The starting design is a 72-residue minibinder that lays an extended N-terminal loop along a strand of its target, the Co2+/Mg2+ efflux protein ApaG from Flavobacteriia, with helices resting on the surface nearby. All structures and binding outcomes here are computed predictions, not measurements.

Target sequence: MTQITALTEGVLIRVSTQFRADVSQTTDSSYFFSYRIDIENQNQFTVQLLHRDWFIFDSLNPTIHVSGEGVVGQQPILESGELYQYTSGCELKSEMGSMHGFYTFKNMETGQLFKVDIPVFQLNFPGKLN

Starting binder sequence: RNNGFMFDLPFHITDEDLSKFWKLVFAGAKGEISLDEVDREFTEIFRRNKVSEEIARKLIEMAKEQIRENAQ

Folding the sequences together gives this model.
């Protein structure tokens, strides 16, 4: 399990990733990773998550861009200090890849939109360790 | 198309049920279980994790679409 954090415009993003050997089928070039996203609003103002953009790099395939409103249409409103958590999964067709992206948030006090970076994290098959 | 699977789950789910969810996606894509069985199993997983019916239905339909696109 690997954990990466970033702080952008007062919004903390934490990504925790895990290779899922229990669901991967490495003999069929199926490398599955789960990741948990923690989003904490450290601002004094309320924010709303409006949109997400993911860029998925698989070393043997073209980059995939996934975008959509909120998280499966959910656009959580986070008051000062509030935490939102969700879990996802991604299948790579190779042993190596990475993901990064950004969220689009709204400052609910001013109505201004701002982007919050999702830090790049690696999706690497750990191989045989014994 | 031969793209990998990706799903965002906008809720908390146990590690055990997350594993079960993804195994069902793969089984459906290989034709080892029908899309009707996938639907029933996902409905139960989401119900016991207290996912709203609206969100659950949306996720199930998205999963079935990805399964059809990646069917072997």
């Amino acid at each position: 399990m690997t954990q990466i954090t970033a702080l952008t415009e007062g919004v903390l993003i934490r990504v925790s990733t895990q290779f899922r050997a229990d669901v991967s089928q490495t003999t069929d070039s199926s490398y599955f990773f789960s990741y948990r996203i923690d989003i904490e609003n450290q601002n004094q103002f309320t924010v709303q998550l409006l949109h997400r953009d993911w860029f998925i790099f698989d070393s043997l395939n073209p980059t995939i861009h996934v975008s959509g409103e909120g998280v499966v249409g959910q656009q959580p409103i986070l008051e000062s200090g509030e935490l939102y958590q969700y879990t996802s999964g991604c299948e790579l067709k190779s042993e190596m890849g990475s993901m990064h992206g950004f969220y689009t948030f709204k400052n609910m006090e001013t109505g201004q939109l701002f982007k919050v970076d999702i830090p790049v994290f690696q999706l690497n098959f750990p191989g045989k360790l014994n | 198309r031969n793209n990998g699977f990706m799903f965002d789950l906008p809720f908390h789910i146990t590690d055990e049920d997350l594993s079960k969810f993804w195994k069902l996606v793969f089984a459906g894509a290989k034709g080892e279980i029908s899309l009707d069985e996938v639907d029933r199993e996902f409905t139960e997983i989401f119900r016991r994790n207290k996912v709203s019916e609206e969100i659950a239905r949306k996720l199930i339909e998205m999963a079935k679409e990805q399964i059809r696109e990646n069917a072997q």

Binder residues Phe5, Phe7 and Leu9 pair backbone to backbone with target Glu91, Gly89 and Thr87. Between them, Met6 lies against target Trp54, Ile56 and Val66, while Asp8 forms a salt bridge with target Arg52. Binder Pro10 meets the target loop carrying Val71, Val72 and Gln74, as do Ile55 and Leu59 of the third helix. From the first helix, Trp22 and Phe26 cover the area around target Val23.

## Round 1: L9Q, I13H, K58M

The model says L9Q, I13H and K58M together greatly weaken the interface. The reference, meaning the best design so far, remains the starting design.

There, binder Leu9 pairs with target Thr87, Ile13 grazes the same residue, and Lys58 lightly brushes target Val72 and Gly73. The variant cannot be placed reliably on the target, so its contacts offer no explanation, and this round cannot separate the changes.

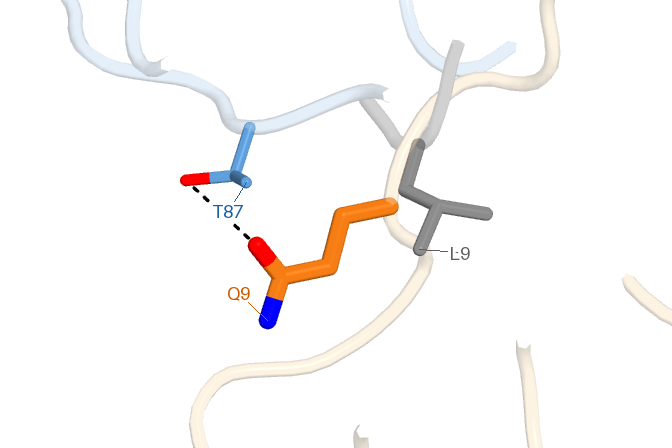
L9Q beside target Thr87, with the old side chain in gray, the new one in orange and the target in blue. Here and below, any dashes link polar atoms that lie close in one sampled model; the text follows the consensus of the predictions, so the two can differ.

## Round 2: D8Y

Status of D8Y: predicted affinity falls far below that of the reference, and the change is dropped.

Binder Asp8 pairs its charge with target Arg52 and hydrogen bonds to target Tyr35 and Ser88. Tyrosine is neutral and much larger, so it probably cannot reproduce this compact polar network. No dependable bound structure emerges for it.

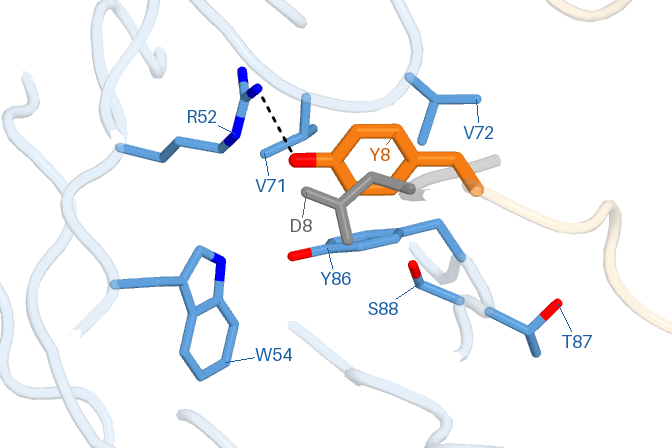
D8Y with target residues including Arg52, Tyr86 and Ser88.

## Round 3: G4K, D8E, P10V

G4K, D8E and P10V versus the reference: far weaker in the prediction, so none is kept.

Binder Gly4 only skims target Glu91 and Lys93, whereas Asp8 and Pro10 are well engaged. Glutamate preserves the charge at position 8, but its extra methylene may misplace the carboxylate, and valine removes proline's backbone constraint. With the variant's placement uncertain, any of these changes could be responsible.

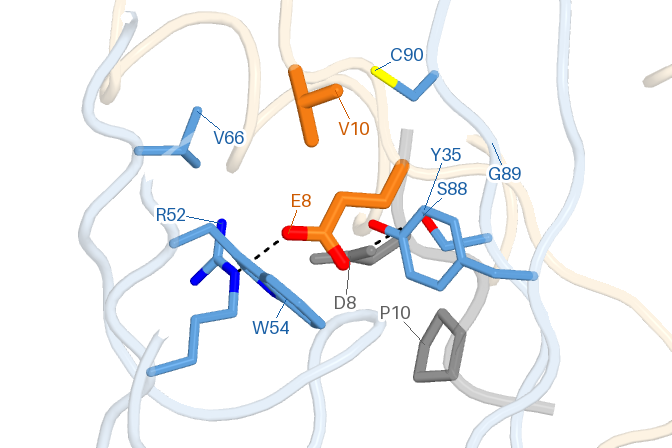
D8E and P10V with target residues including Tyr35, Arg52 and Ser88.

## Round 4: M6V, W22S, F26E

Computed for M6V, W22S and F26E: much weaker binding. The reference stands.

Binder Met6 occupies the hydrophobic patch around target Ile56, Trp22 covers target Val23, Phe32 and Gly89, and Phe26 lies against target Val23 and Glu91. Each replacement removes nonpolar surface, and Glu26 could also repel target Glu91. These are plausible contributors, but there is no trustworthy complex in which to check them.

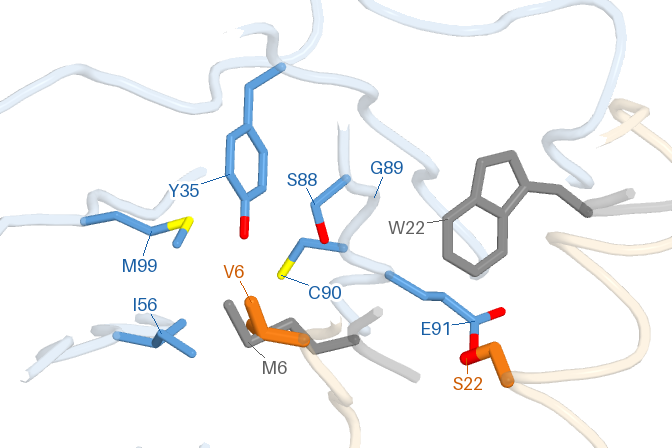
M6V and W22S with target residues including Ile56, Gly89 and Met99.

## Round 5: D8I

Following D8I, the binder is predicted to bind far more weakly, and Asp8 stays.

Isoleucine's side chain can neither pair with target Arg52 nor hydrogen bond to target Tyr35 and Ser88, and the model finds no convincing placement. Since both an aromatic and an aliphatic replacement fare badly, the site appears to need aspartate's polar chemistry.

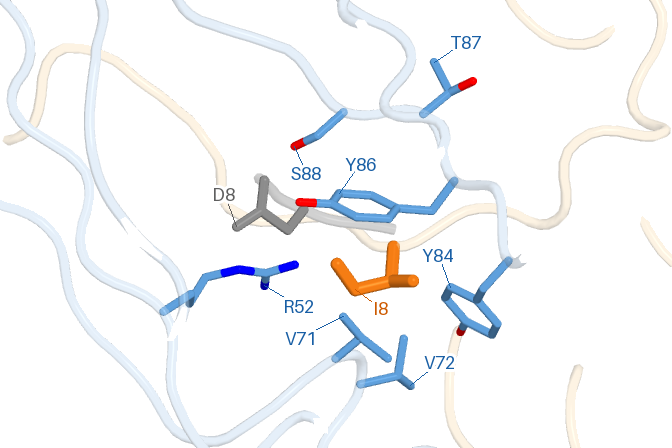
D8I with target residues including Arg52, Val72 and Ser88.

## Round 6: P10I

In terms of predicted binding, P10I makes the binder inferior to the reference, and it is set aside.

Binder Pro10 nestles against target Val71, Val72 and Gln74. Isoleucine is also nonpolar, but it branches close to the backbone and may fit this spot poorly. That remains an inference, as the variant's position is unresolved.

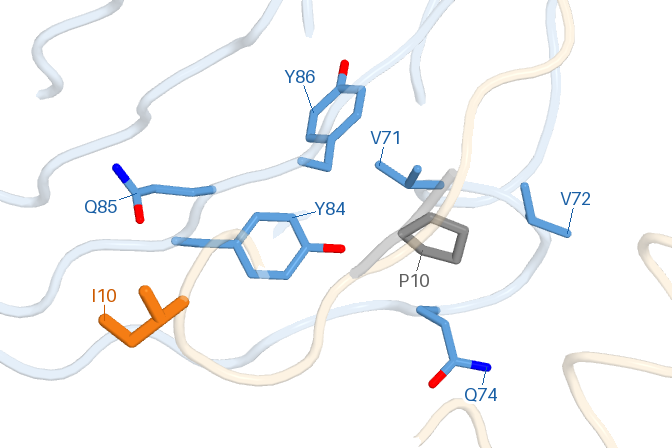
P10I, with the variant laid onto the earlier design's pose, near target Val71, Val72 and Gln74.

## Round 7: P10W

The model says P10W weakens the interface, so the reference keeps Pro10.

Tryptophan offers plenty of surface to target Val71, Val72 and Gln74, yet yields no reliable complex. Its fused rings may be too bulky for the space proline occupies.

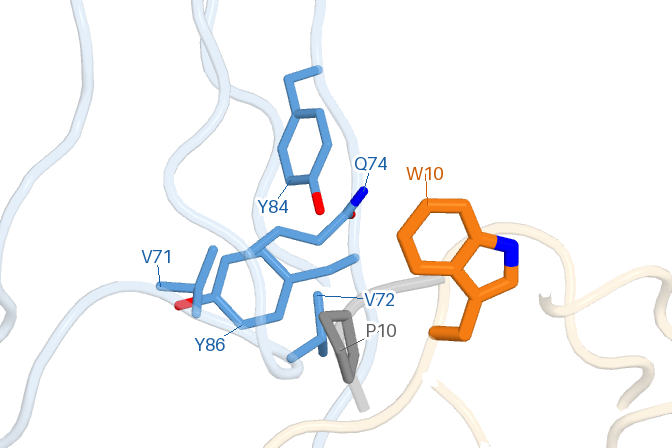
P10W with target Val71, Val72, Gln74, Tyr84 and Tyr86.

## Round 8: D8F, L9V, I55S

Status of D8F, L9V and I55S: modelled affinity is sharply diminished, and all are discarded.

The binder gives up the charge that pairs with target Arg52, gains a beta-branched residue opposite target Thr87, and shortens the helix side chain that rests on target Gln74. Earlier rounds suggest that losing Asp8 could be enough, but the changes are not isolated and the new contacts are unknown.

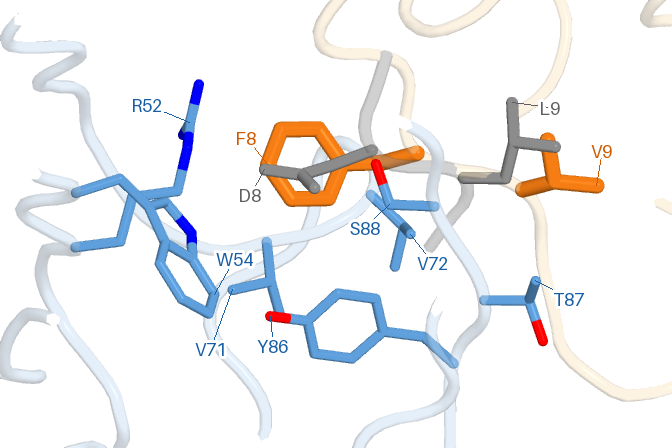
D8F and L9V with target residues including Arg52, Thr87 and Ser88.

## Round 9: L9Q

L9Q alone versus the reference: predicted to be weaker, and not adopted.

Binder Leu9 bonds to target Thr87 through its backbone, which glutamine could also do, so that contact does not explain the loss. The variant has no settled placement; perhaps leucine helps hold the loop in shape. The drop is smaller than in round 1, suggesting that I13H, K58M or both add to the damage there.

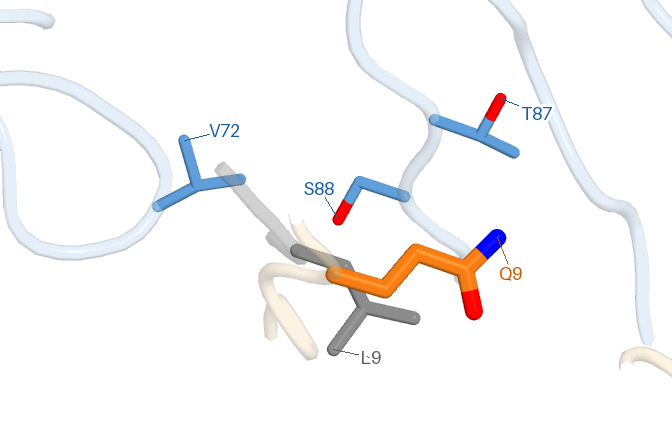
L9Q with target Val72, Thr87 and Ser88.

## Round 10: P10F

Computed for P10F: essentially unaltered binding. The reference is retained.

Binder Phe10 keeps contact with target Val72 and Gln74 but not Val71. Small shifts elsewhere appear to balance: binder Met6 reaches target Met99 and Phe11 meets target Gln85, while Phe5 loses a hydrogen bond to target Glu91. Proline is therefore replaceable, and a flat, single ring may fit where isoleucine and tryptophan struggle.

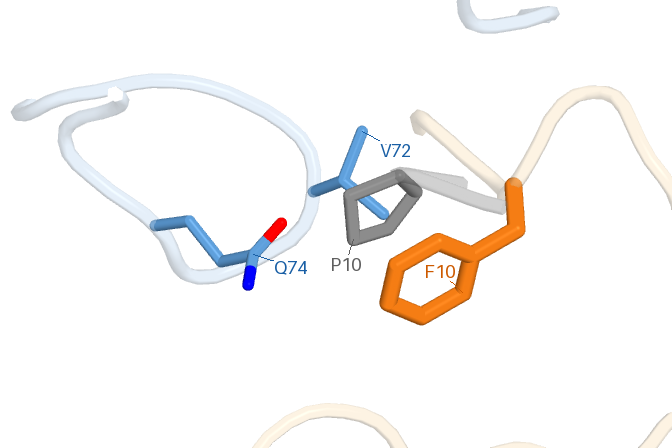
P10F, with the old binder laid onto the new pose, beside target Val72 and Gln74.

## Round 11: F11A

Following F11A, the binder is expected to bind far more strongly, and this variant becomes the reference.

Despite its size, binder Phe11 makes only glancing contact with target Tyr86 and Thr87. Ala11 sits against target Gln85 and Tyr86, suggesting that removing the ring lets the loop settle onto the strand. The first helix also gains contacts, as Asp15 forms a salt bridge and Ser19 a hydrogen bond with target Arg20. Binder Asp8 trades packing on target Ser88 for Val72, and Phe5 loses some contact with target Glu91.

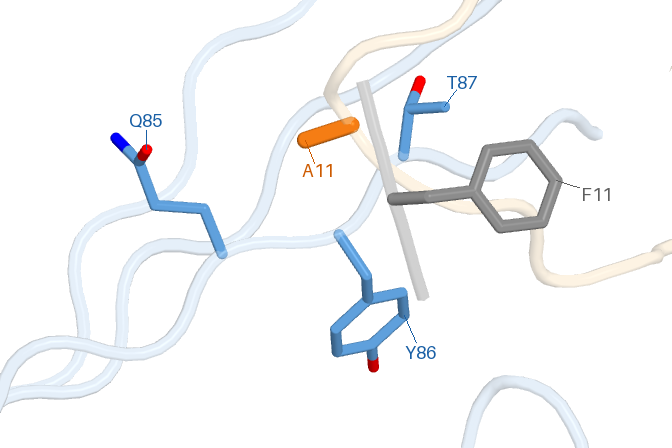
F11A, with the old binder laid onto the new pose, beside target Gln85, Tyr86 and Thr87.

## Round 12: F5I, F7P, W22F

For binding the target, F5I, F7P and W22F are predicted to make the binder superior to the reference. All are carried forward alongside F11A.

The loop appears to shift register. Binder Ile5 gives up the backbone pairing with target Glu91 and takes over from Met6 on target Trp54, Ile56 and Val66, also reaching Met99. Binder Met6 moves to target Phe32 and inherits Phe7's backbone pairing with target Gly89. Pro7, which has no amide hydrogen to donate, still accepts a hydrogen bond from target Ser88. On the helix, Phe22 maintains aromatic contact with target Val23 and Phe32. The gain cannot be assigned to any one change.

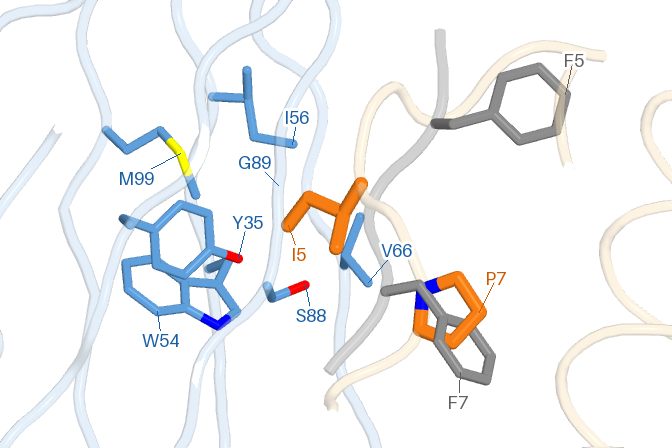
F5I and F7P with target residues including Trp54, Ile56, Val66 and Ser88.

## Round 13: N3R

The model says N3R leaves the interface about as strong as before, and the reference keeps Asn3.

Binder Asn3 sits at the fringe of target Ile56 and Ile64. Arginine also brushes target Val66 but forms no salt bridge or firm contact, which probably explains why its length and charge matter little.

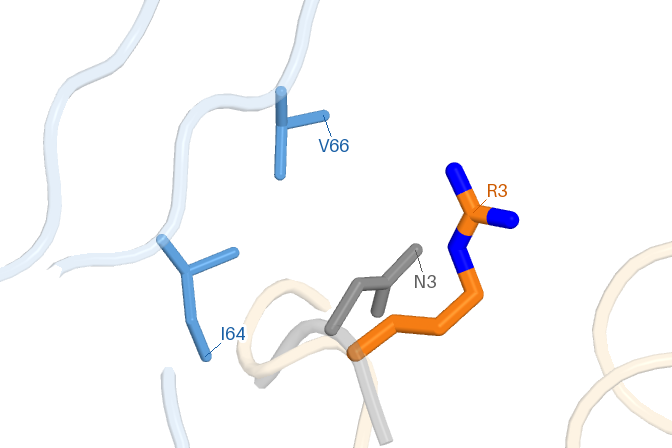
N3R near target Ile64 and Val66.

## Round 14: G4I

Status of G4I: predicted affinity improves, and the change joins the reference.

In the shifted loop, binder Gly4 pairs with the backbone of target Glu91. Ile4 keeps that pairing and adds packing and further hydrogen bonding to the same residue. Isoleucine favors extended backbones, so it may also steady this stretch. Nearby, binder Arg1 gains a salt bridge with target Glu91, though it approaches the like charge of Lys93, and binder Asn3 bonds to target Asp58. The gain comes despite binder Ile5 losing contact with target Trp54 and Met99.

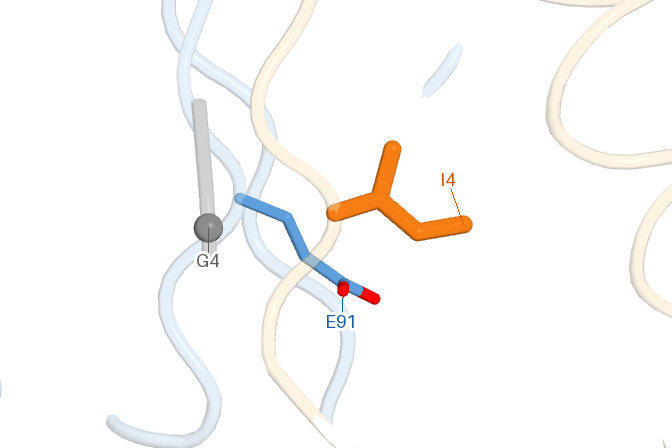
G4I beside target Glu91.

## Round 15: F22K

F22K versus the reference: far weaker by computation, so Phe22 stays.

Binder Phe22 covers target Val23, Phe32 and Ser34. Lysine still touches Val23 and Phe32 and even hydrogen bonds to the Val23 backbone, but a flexible, charged chain is probably a poor substitute for a ring on this largely nonpolar patch. Other helix contacts also disappear: binder Leu18 leaves target Thr87, Lys23 leaves target Asp22, and Phe26 leaves target Val23.

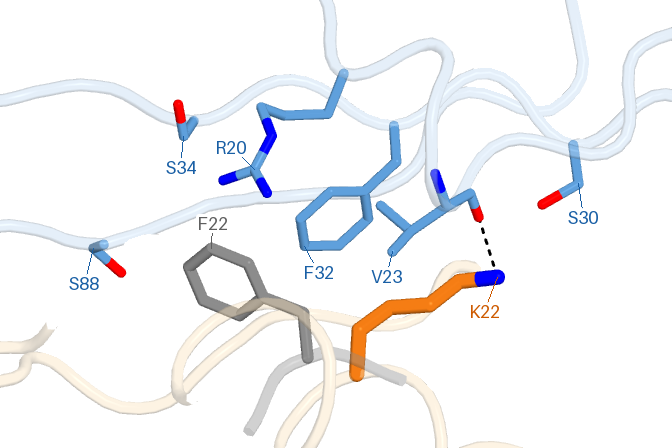
F22K with target residues including Val23, Phe32 and Ser34.

## Round 16: S19M

Computed for S19M: about the same binding, and the reference is unchanged.

Binder Ser19 hydrogen bonds to target Arg20 and Asp22. Methionine exchanges those bonds for packing against Asp22, which binder Lys23 no longer touches. Either the trade is roughly even or the serine's bonds contribute little.

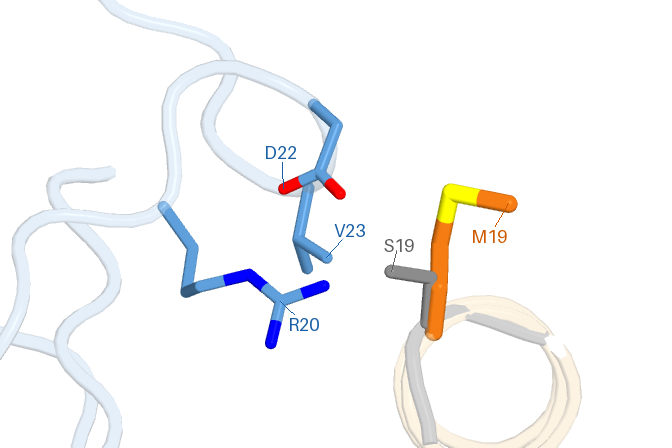
S19M with target Arg20, Asp22 and Val23.

## The final design

The best design carries G4I, F5I, F7P, F11A and W22F. Its predicted binding is far better than that of the starting design, and its interface is modelled with confidence.

Final binder sequence: RNNIIMPDLPAHITDEDLSKFFKLVFAGAKGEISLDEVDREFTEIFRRNKVSEEIARKLIEMAKEQIRENAQ

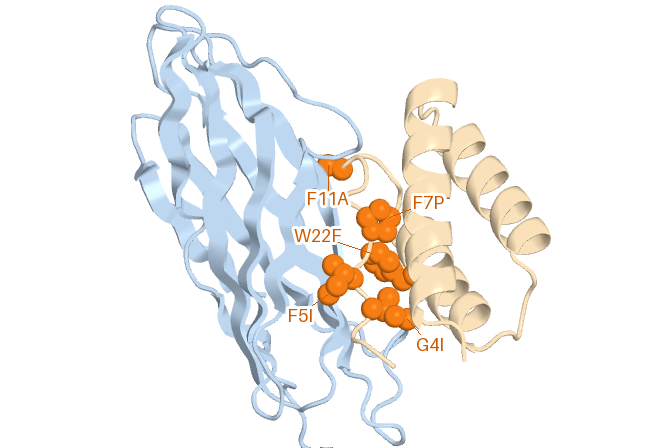
The whole final complex, with the target in pale blue, the binder in pale orange and the side chains that differ from the start as orange spheres.

## What this target wants

The predictions favor an extended binder loop whose positions 4, 6 and 9 pair with the backbone of target Glu91, Gly89 and Thr87. Isoleucine does better than glycine at 4, and leucine better than glutamine at 9. The best arrangement puts hydrophobic Ile5 on target Ile56 and Val66 and Met6 on target Phe32, followed by Pro7. Position 8 favors aspartate facing target Arg52, position 10 proline or phenylalanine against target Val72, and position 11 a small side chain beside target Gln85 and Tyr86.

On the first helix, the favored design covers target Val23 and Phe32 with aromatic rings at 22 and 26, and pairs Asp15 with target Arg20. Binder positions 3 and 19 each tolerate the replacement tried. The predictions argue against removing the charge at binder position 8, and against glutamine at 9, isoleucine or tryptophan at 10, a bulky ring at 11 and lysine at 22.